How does a small protein grip a surface that is both greasy and charged? This site on the putative N-acetyltransferase YjaB from Dyella mixes aromatic and aliphatic side chains with acids, bases and polar loops. A partner must cover the nonpolar parts without stranding the polar ones away from water. Our candidate is a helical minibinder of 78 residues.

Target: MTLPISIRAASAADEPRITEVWEAAVRATHDFLAEEDIIFFRSFLPHIFGRLNVRVIERDGHVEGFIATNGHHVEALFVNPTLHGQGLGRRLLDQVITEAPSHPAWTTDVNEQNPQAVRFYRRYGFVEMGRSELDGSGRPFPLLHLVLRA

Starting binder: MTEAERIMEEFGEEILRIEEEAESEEEAERRVFEAALEAYKRAYRAINGEEAPAGVEETIRKIVAAFMDPSLLRLLPQ

In silico complex, binder last:
């Protein structure tokens, strides 16, 4: 049985729940991150998300996932890990892509050490256009640079 | 709440104060960086019982710079 699903713009009232979803997902999929790194990024999240275009997906009245974009770059796409495999991530990505005029190319960066995310984007149609040995903060967590062609 | 979590919660509150008080974006970034580095080092010690590794300053500087300019933000793990 499918519970009601909706997607909407995030508001400031969503920030605590978005943070909970982010932390749960990161802890489930990024076991290479140290505890101090997770709580450090957590302290920045409310300040960062105010600068991004954020959509949330609600299931049965509860926010269970979000996508944050900067132009046509996906900065973050996270779904409550207890609900993986139910298409919520795809629906969020579809939302931002269909909202964009003229169907531009889209990009994202994923940790190579998170194969679940790599598979998700590849199945969606993203292809690898590059790789960095270090992540954006200079840590030894390689990134795959992915593109969805226009 | 762990001690590391309390340290980071206090840091989050400090960011708000700095943003209210700073007279320029450059001052705000500098002060946020200084607060962030101190908070990270304290939390690292609370969690690990040892000093944060060399080079953490540069990592923290990049994260704070990205916080101030979202077009450079590639820091969120995904």
């Amino acid at each position: 049985m499918t519970l009601p699903i909706s997607i909407r713009a995030a508001s400031a009232a969503d920030e605590p729940r978005i943070t909970e979803v982010w932390e749960a997902a990161v802890r489930a999929t990024h076991d290479f991150l140290a505890e101090e790194d997770i709580i450090f990024f957590r302290s920045f999240l409310p300040h960062i998300f105010g600068r991004l275009n954020v959509r949330v997906i609600e299931r049965d009245g509860h926010v269970e996932g979000f996508i944050a974009t900067n132009g046509h770059h996906v900065e973050a796409l996270f779904v409550n890990p207890t609900l993986h495999g139910q298409g919520l991530g795809r629906r969020l990505l579809d939302q931002v892509i269909t909202e964009a005029p003229s169907h531009p190319a889209w990009t994202t960066d994923v940790n190579e050490q998170n194969p679940q995310a790599v598979r998700f984007y590849r199945r969606y149609g993203f292809v690898e256009m590059g790789r960095s040995e270090l992540d954006g903060s200079g840590r030894p967590f390689p990134l795959l640079h992915l593109v969805l062609r226009a | 709440m762990t001690e590391a979590e309390r340290i980071m919660e206090e840091f989050g509150e400090e960011i708000l104060r700095i943003e209210e008080e700073a007279e320029s974006e450059e001052e705000a970034e500098r002060r946020v960086f200084e607060a962030a580095l101190e908070a990270y080092k304290r939390a690292y010690r609370a969690i690990n019982g040892e000093e944060a590794p060399a080079g953490v300053e540069e990592t923290i500087r990049k994260i704070v710079a990205a916080f101030m300019d979202p077009s450079l933000l590639r820091l969120l793990p995904q």

Nothing here rests on a binding measurement; every structure and every outcome is a computed prediction. Each step mutates the baseline, meaning the best design so far, and is judged against it. Mutations carry forward only when they give a new baseline.

## Step 1: Position 16

Problem: The binder's Leu16, in helix 1, rests against target His47. What's the binding verdict on Leu16Phe?

Solution: Favorable: predicted binding is much stronger, and this becomes the baseline. Phe16 still meets His47, and binder Gln78 gains a backbone hydrogen bond to target Asn114. A flat ring probably covers the histidine better than a branched chain does.

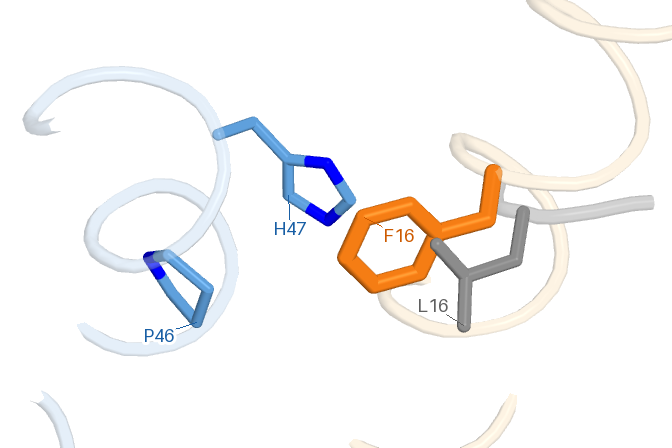
Leu16Phe is shown with the old side chain gray, the new one orange, and target Pro46 and His47 blue. Throughout, dashed lines are the polar contacts of just the one model drawn; the text goes by what most predictions agree on, which may be fewer bonds.

## Step 2: Position 8

Problem: The binder's Met8, in helix 1, lies on target Ile39 and Phe40. Suppose we swap in Met8Gly. Is that an upgrade?

Solution: No, a severe predicted downgrade, with no reliable bound arrangement. Glycine removes the nonpolar side chain and tends to loosen helices; either could be responsible.

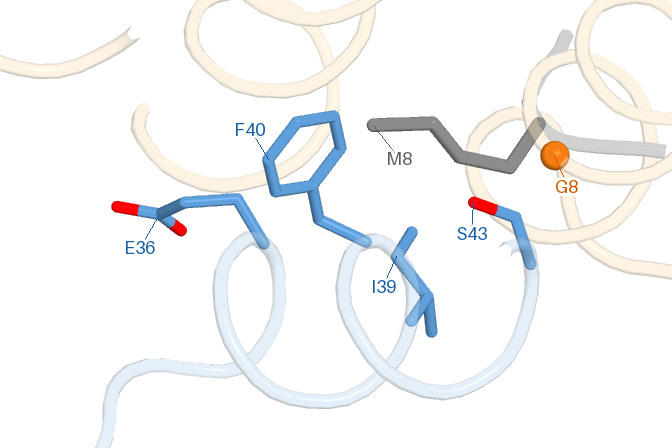
Met8Gly is overlaid on the baseline pose beside target Ile39 and Phe40.

## Step 3: Positions 11 and 15

Problem: In binder helix 1, Phe11 contacts target Phe40, Ser43 and Phe44, while Ile15 contacts target Phe44 and His47. What verdict would you give Phe11Val with Ile15Leu?

Solution: Unfavorable; predicted binding falls sharply, and the binder cannot be placed with confidence. Shrinking one side chain and reshaping its neighbor may spoil the fit over the aromatic patch, though their effects cannot be separated.

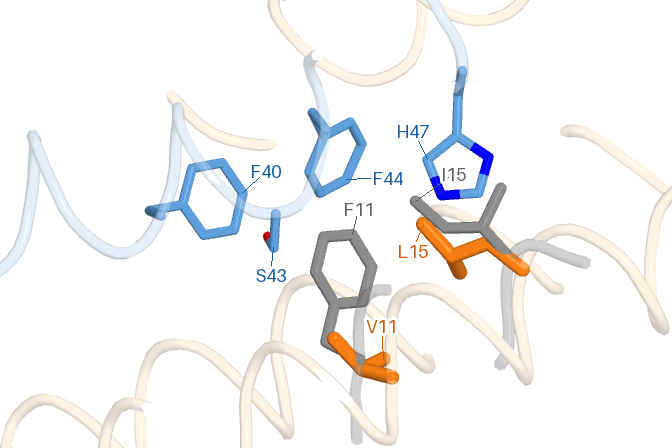
Phe11Val and Ile15Leu appear with target Phe40, Ser43, Phe44 and His47.

## Step 4: Position 40

Problem: The binder's Tyr40, in helix 2, leans on target Glu36 and Phe40 and hydrogen-bonds to Asp37. What's the verdict on Tyr40Arg?

Solution: Unfavorable: much weaker predicted binding, and no trustworthy pose. Arginine might seem suited to the nearby acids, but it probably cannot replace a ring that both packs and positions a hydroxyl.

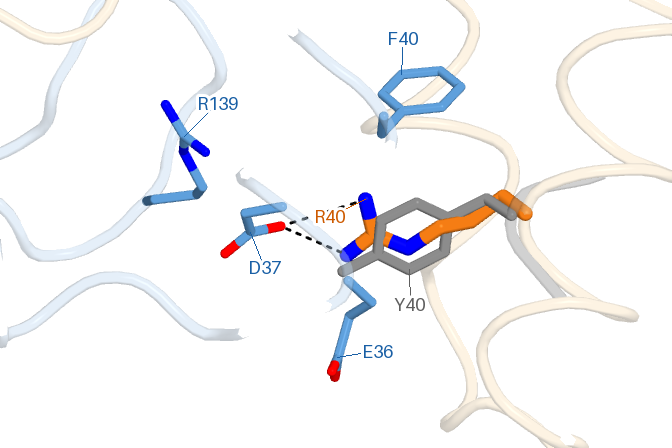
Tyr40Arg is drawn among target Glu36, Asp37, Phe40 and Arg139.

## Step 5: Positions 48 and 75

Problem: The binder's Asn48, in helix 2, hydrogen-bonds to target Glu36, and its Leu75, in helix 4, covers target Gly136 and Ser137. Would Asn48His with Leu75Ile be an upgrade?

Solution: Yes, a predicted upgrade, and both join the baseline. His48 keeps the hydrogen bond and adds packing against Glu36. Ile75 covers the same loop, while binder Arg74 loses a salt bridge to target Glu75. The added packing may help, but neither mutation can take sole credit.

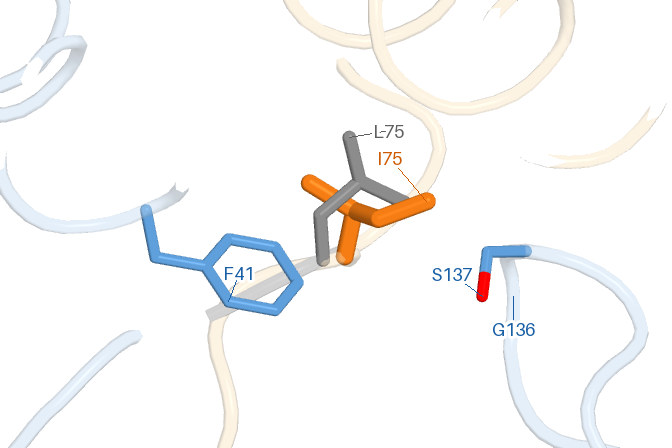
Leu75Ile is shown near target Phe41, Gly136 and Ser137.

## Step 6: Positions 5 and 44

Problem: The binder's Glu5, in helix 1, forms a salt bridge with target Arg42 but sits near the like-charged Glu23 and Glu35. Binder Tyr44, in helix 2, touches target Glu36. How would you judge Glu5Arg with Tyr44Phe?

Solution: Neutral; predicted binding is about flat, so neither is kept. Binder Phe44 retains the Glu36 contact. Arg5 pairs with target Glu23 but meets like charges in Arg27 and Arg42, packing against the latter, which now pairs with binder Glu9. Amid such mixed charges, reversal plausibly trades one repulsion for another.

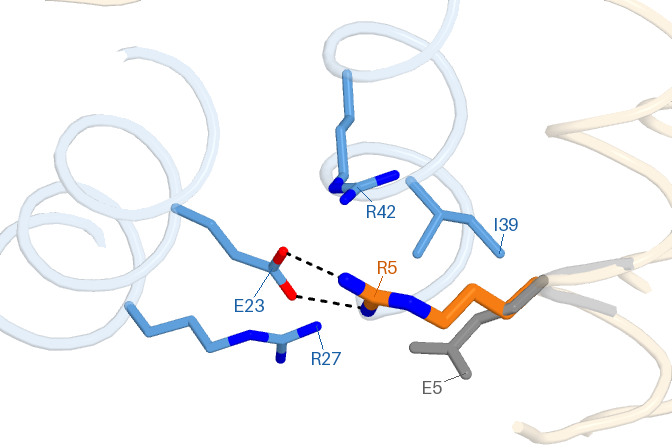
Glu5Arg appears with target Glu23, Arg27, Ile39 and Arg42.

## Step 7: Position 75

Problem: The binder's Ile75 lies against the target loop at Gly136 and Ser137. What's the binding verdict on Ile75Ala?

Solution: Unfavorable: weaker predicted binding. Ala75 loses the loop and only grazes target Phe41. Elsewhere, binder Leu73 gains contact with target Ile48, and binder Tyr40 loses a hydrogen bond to target Arg139. A methyl group seems too short to reach the loop.

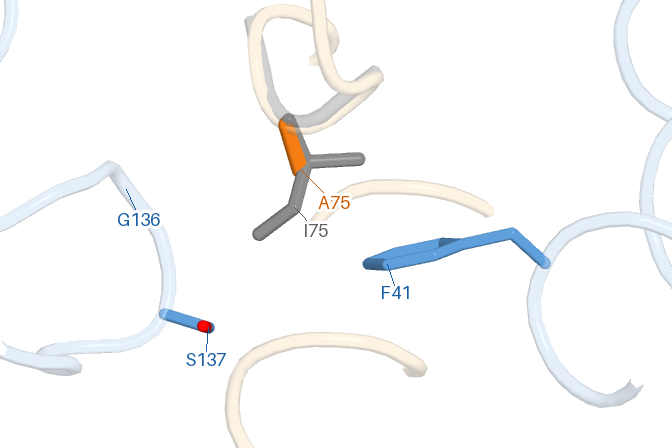
Ile75Ala is drawn beside target Phe41, Gly136 and Ser137.

## Step 8: Positions 12 and 15

Problem: The binder's Gly12, in helix 1, hydrogen-bonds through its backbone to target His47, and its Ile15 touches target Phe44 and His47. Suppose we introduce Gly12Gln and Ile15Val. An upgrade?

Solution: No, a large predicted downgrade. Gln12 contacts target Ser43 and Pro46 and bonds to the Ser43 backbone, but the bond to His47 is gone. Val15 loses Phe44 and merely brushes His47. The new contacts apparently fail to repay these losses, though either mutation could dominate.

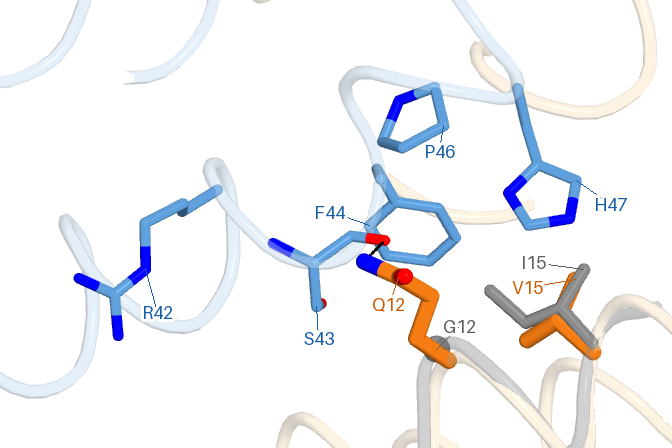
Gly12Gln and Ile15Val are shown with target Ser43, Phe44, Pro46 and His47.

## Step 9: Position 36

Problem: The binder's Ala36, in helix 2, sits against target Phe40. What verdict would you give Ala36Lys?

Solution: Unfavorable; predicted binding drops steeply, and no dependable complex emerges. A long, charged side chain probably finds neither room nor enough water where the methyl meets the ring.

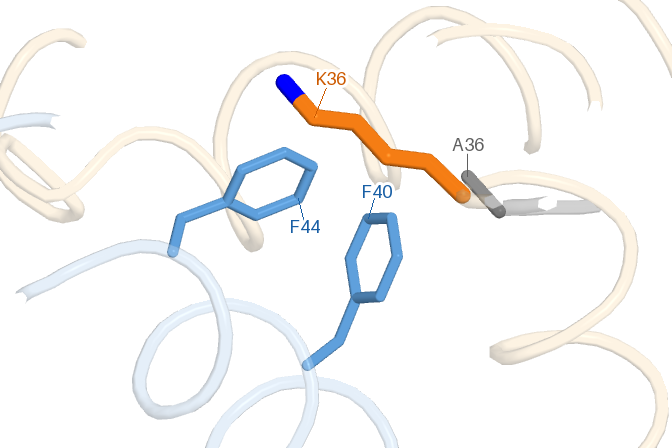
Ala36Lys is superimposed on the baseline pose with target Phe40 and Phe44.

## Step 10: Position 47

Problem: The binder's Ile47, in helix 2, rests on target Glu35 and Glu36. What's the verdict on Ile47Tyr?

Solution: Unfavorable: far weaker predicted binding. The pose is too uncertain for contacts to explain why, although the longer, rigid side chain may simply not fit.

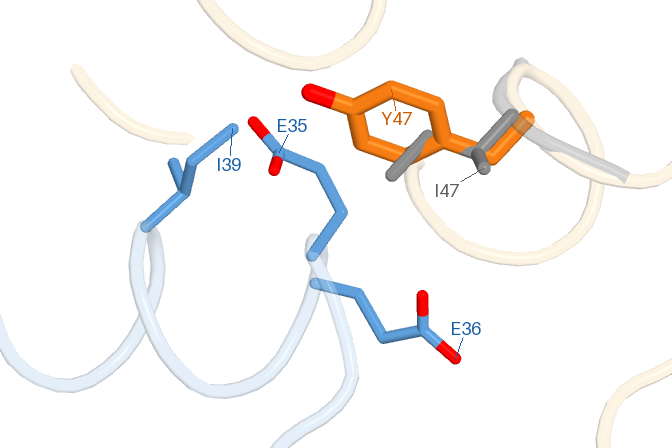
Ile47Tyr appears beside target Glu35, Glu36 and Ile39.

## Step 11: Position 15

Problem: The binder's Ile15 spans target Phe44 and His47. Would Ile15Thr, on its own, be an upgrade?

Solution: No, a major predicted downgrade. Thr15 keeps His47 but loses Phe44, which binder Val64 now touches. Threonine is probably too small and polar for that ring. Leucine and valine here also accompany large losses, consistent with a need for isoleucine's shape, though neither is tested alone.

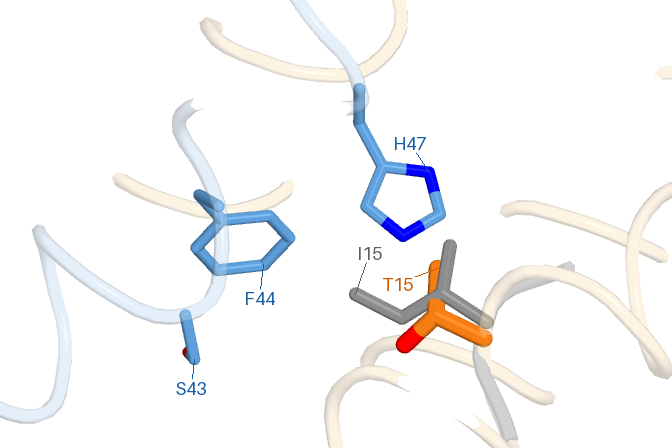
Ile15Thr is drawn with target Ser43, Phe44 and His47.

## Step 12: Positions 8 and 48

Problem: The binder's Met8 covers target Ile39 and Phe40, while its His48 touches and hydrogen-bonds to target Glu36. How would you rate Met8Trp with His48Arg?

Solution: Unfavorable; expected binding plunges, leaving no credible pose. Tryptophan may crowd a space that flexible methionine fits, but the arginine could also be responsible.

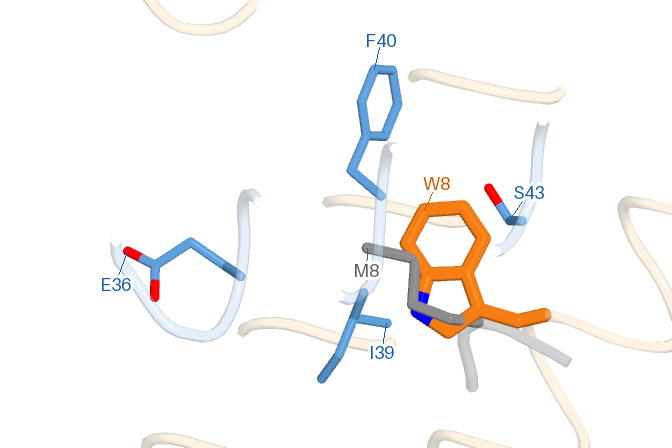
Met8Trp is shown among target Glu36, Ile39, Phe40 and Ser43.

## Step 13: Positions 4 and 71

Problem: The binder's Ala4, in helix 1, just skims target Ile39, and its Ser71, in helix 4, has no consistent target partner. What's the verdict on Ala4Val with Ser71Gly?

Solution: Unfavorable: much weaker predicted binding. Val4 now packs against Ile39, and Gly71 grazes target Asn70. Binder Glu5 loses its salt bridge to target Arg42, but also its repulsive neighbors. These mixed changes do not explain so large a loss.

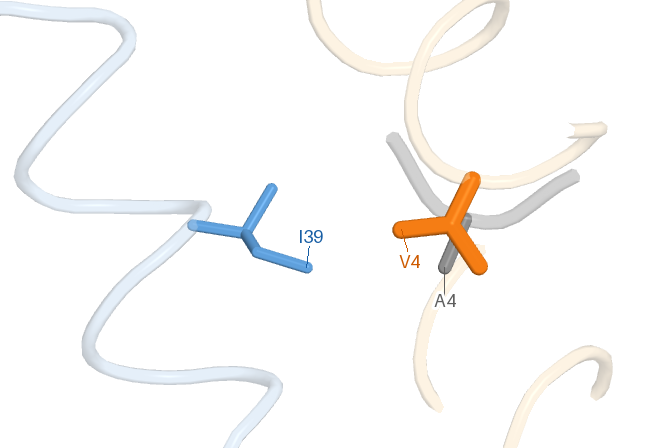
Ala4Val appears next to target Ile39.

## Step 14: Position 12

Problem: The backbone of binder Gly12 hydrogen-bonds to target His47. Suppose we make only Gly12Asn. Is that an upgrade?

Solution: No, a steep predicted downgrade. Asn12 hydrogen-bonds to His47 too, yet farther away binder Tyr40 loses its bond to target Arg139. Since the glutamine variant also fares badly, a side chain here may prevent the helices from approaching closely.

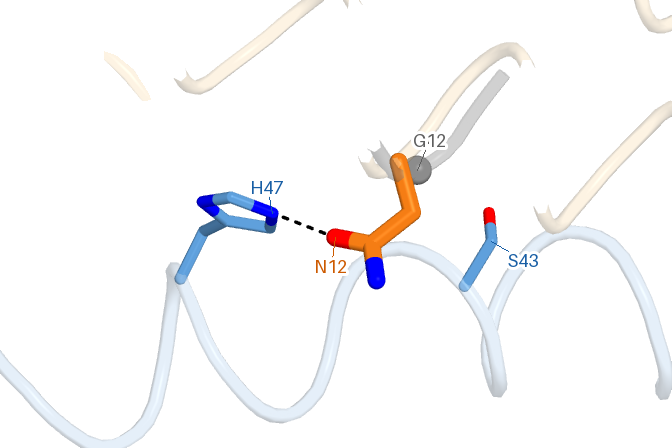
Gly12Asn is drawn with target Ser43 and His47.

## Step 15: Position 70

Problem: The binder's Pro70, in the loop before helix 4, makes only glancing contact with target Asn70. What verdict would you give Pro70Gly?

Solution: Favorable; predicted binding rises greatly, giving a new baseline. Gly70 itself only brushes target Leu52. However, binder Leu72 now packs against target Phe41 and Phe44, and binder Glu5 against target Ile39, while the binder's Leu76 and Pro77 give up some contacts. Glycine's backbone freedom may let helix 4 settle onto the aromatic patch.

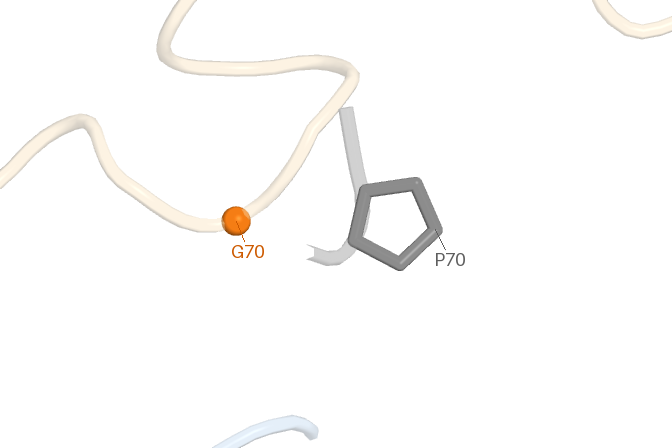
Pro70Gly is shown with no target residue near enough to draw.

## Step 16: Positions 73 and 75

Problem: In binder helix 4, Leu73 touches target Ile48 and Glu75, while Ile75 touches target Phe41, Gly136 and Ser137. What's the verdict on Leu73Phe with Ile75Leu?

Solution: Unfavorable: far weaker predicted binding. Phe73 keeps Glu75 and reaches target Leu45, Phe49, Leu52 and Ala76, but leaves Ile48. Binder Leu75 retains only Gly136, and binder Thr59 parts from target Arg139. The ring may displace the helix, though the paired mutations leave the cause open.

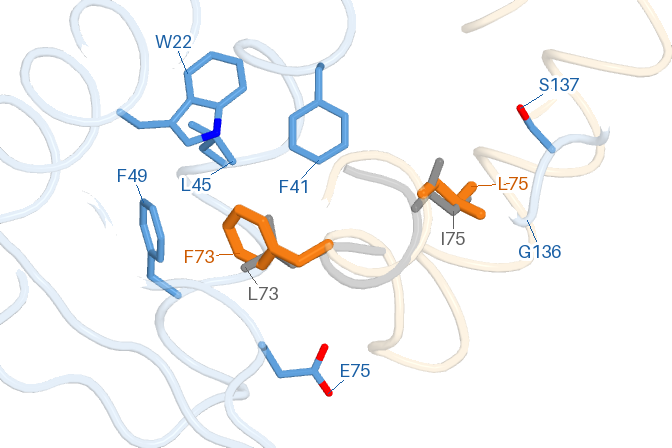
Leu73Phe and Ile75Leu appear with target Phe41, Leu45, Phe49, Glu75, Gly136 and Ser137.

## Step 17: Position 73

Problem: The binder's Leu73 lies against target Ile48 and Glu75. Would Leu73Tyr alone be an upgrade?

Solution: No, a predicted downgrade. Tyr73 touches target Leu52, Asn70 and Glu75 and hydrogen-bonds to Asn70 but, like phenylalanine, leaves Ile48. Binder Pro77 gains contacts, while binder Leu72 loses target Phe41 and binder Arg74 loses target His73. An aromatic ring here seems to win new partners by unseating helix 4.

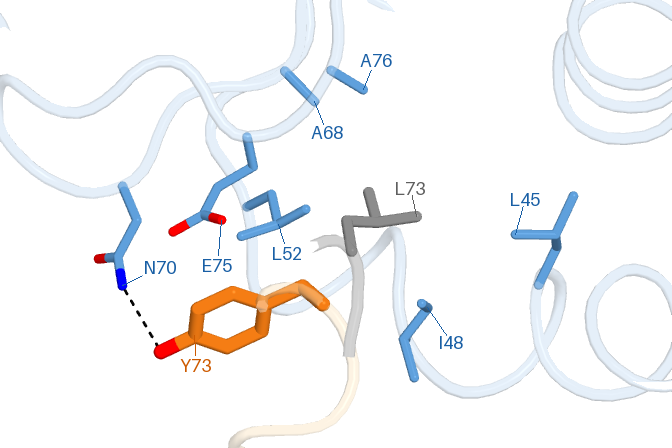
Leu73Tyr is drawn among target Ile48, Leu52, Asn70 and Glu75.

## What the target asks of a binder

The best design is the baseline from step 15, carrying Leu16Phe, Asn48His, Pro70Gly and Leu75Ile. It is predicted to bind far better than the start.

Final binder: MTEAERIMEEFGEEIFRIEEEAESEEEAERRVFEAALEAYKRAYRAIHGEEAPAGVEETIRKIVAAFMDGSLLRILPQ

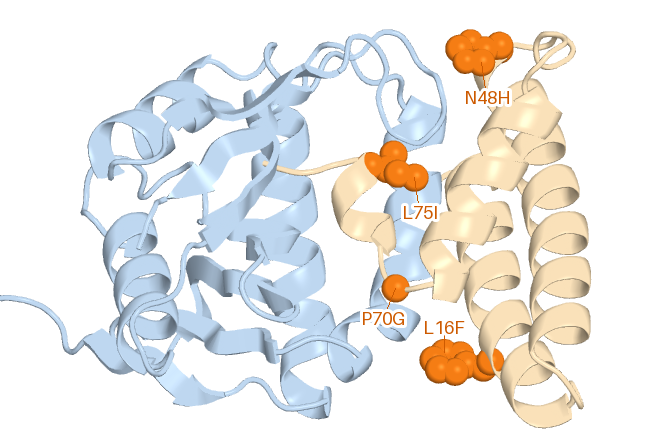
The final complex has the target in pale blue, the binder in pale orange, and side chains that differ from the start as orange spheres.

The predictions favor a closely fitted nonpolar cover for the target helix running through Phe40, Phe41, Phe44, His47 and Ile48. On the binder, that means flexible Met8, aromatic Phe11 and Phe16, and branched Ile15 and Leu73, with tiny Gly12 and Ala36 where space appears tight. Binder Ile63, Phe67 and Leu72 extend this cover in the model, although no step mutates them.

Around that core, the predictions favor binder side chains that both pack and hydrogen-bond near target Glu36 and Asp37: Tyr40 and, less certainly, His48. They also favor isoleucine at binder positions 47 and 75, and a flexible glycine at 70. Reversing the charge at binder position 5, tested only in a pair, brings no evident gain.

What the predictions disfavor is trimming the binder's nonpolar contacts, putting long positive side chains at 36 or 40, enlarging Gly12, or placing aromatic rings at 47 or 73. A new contact seems worthwhile only if the rest of the binder stays well seated.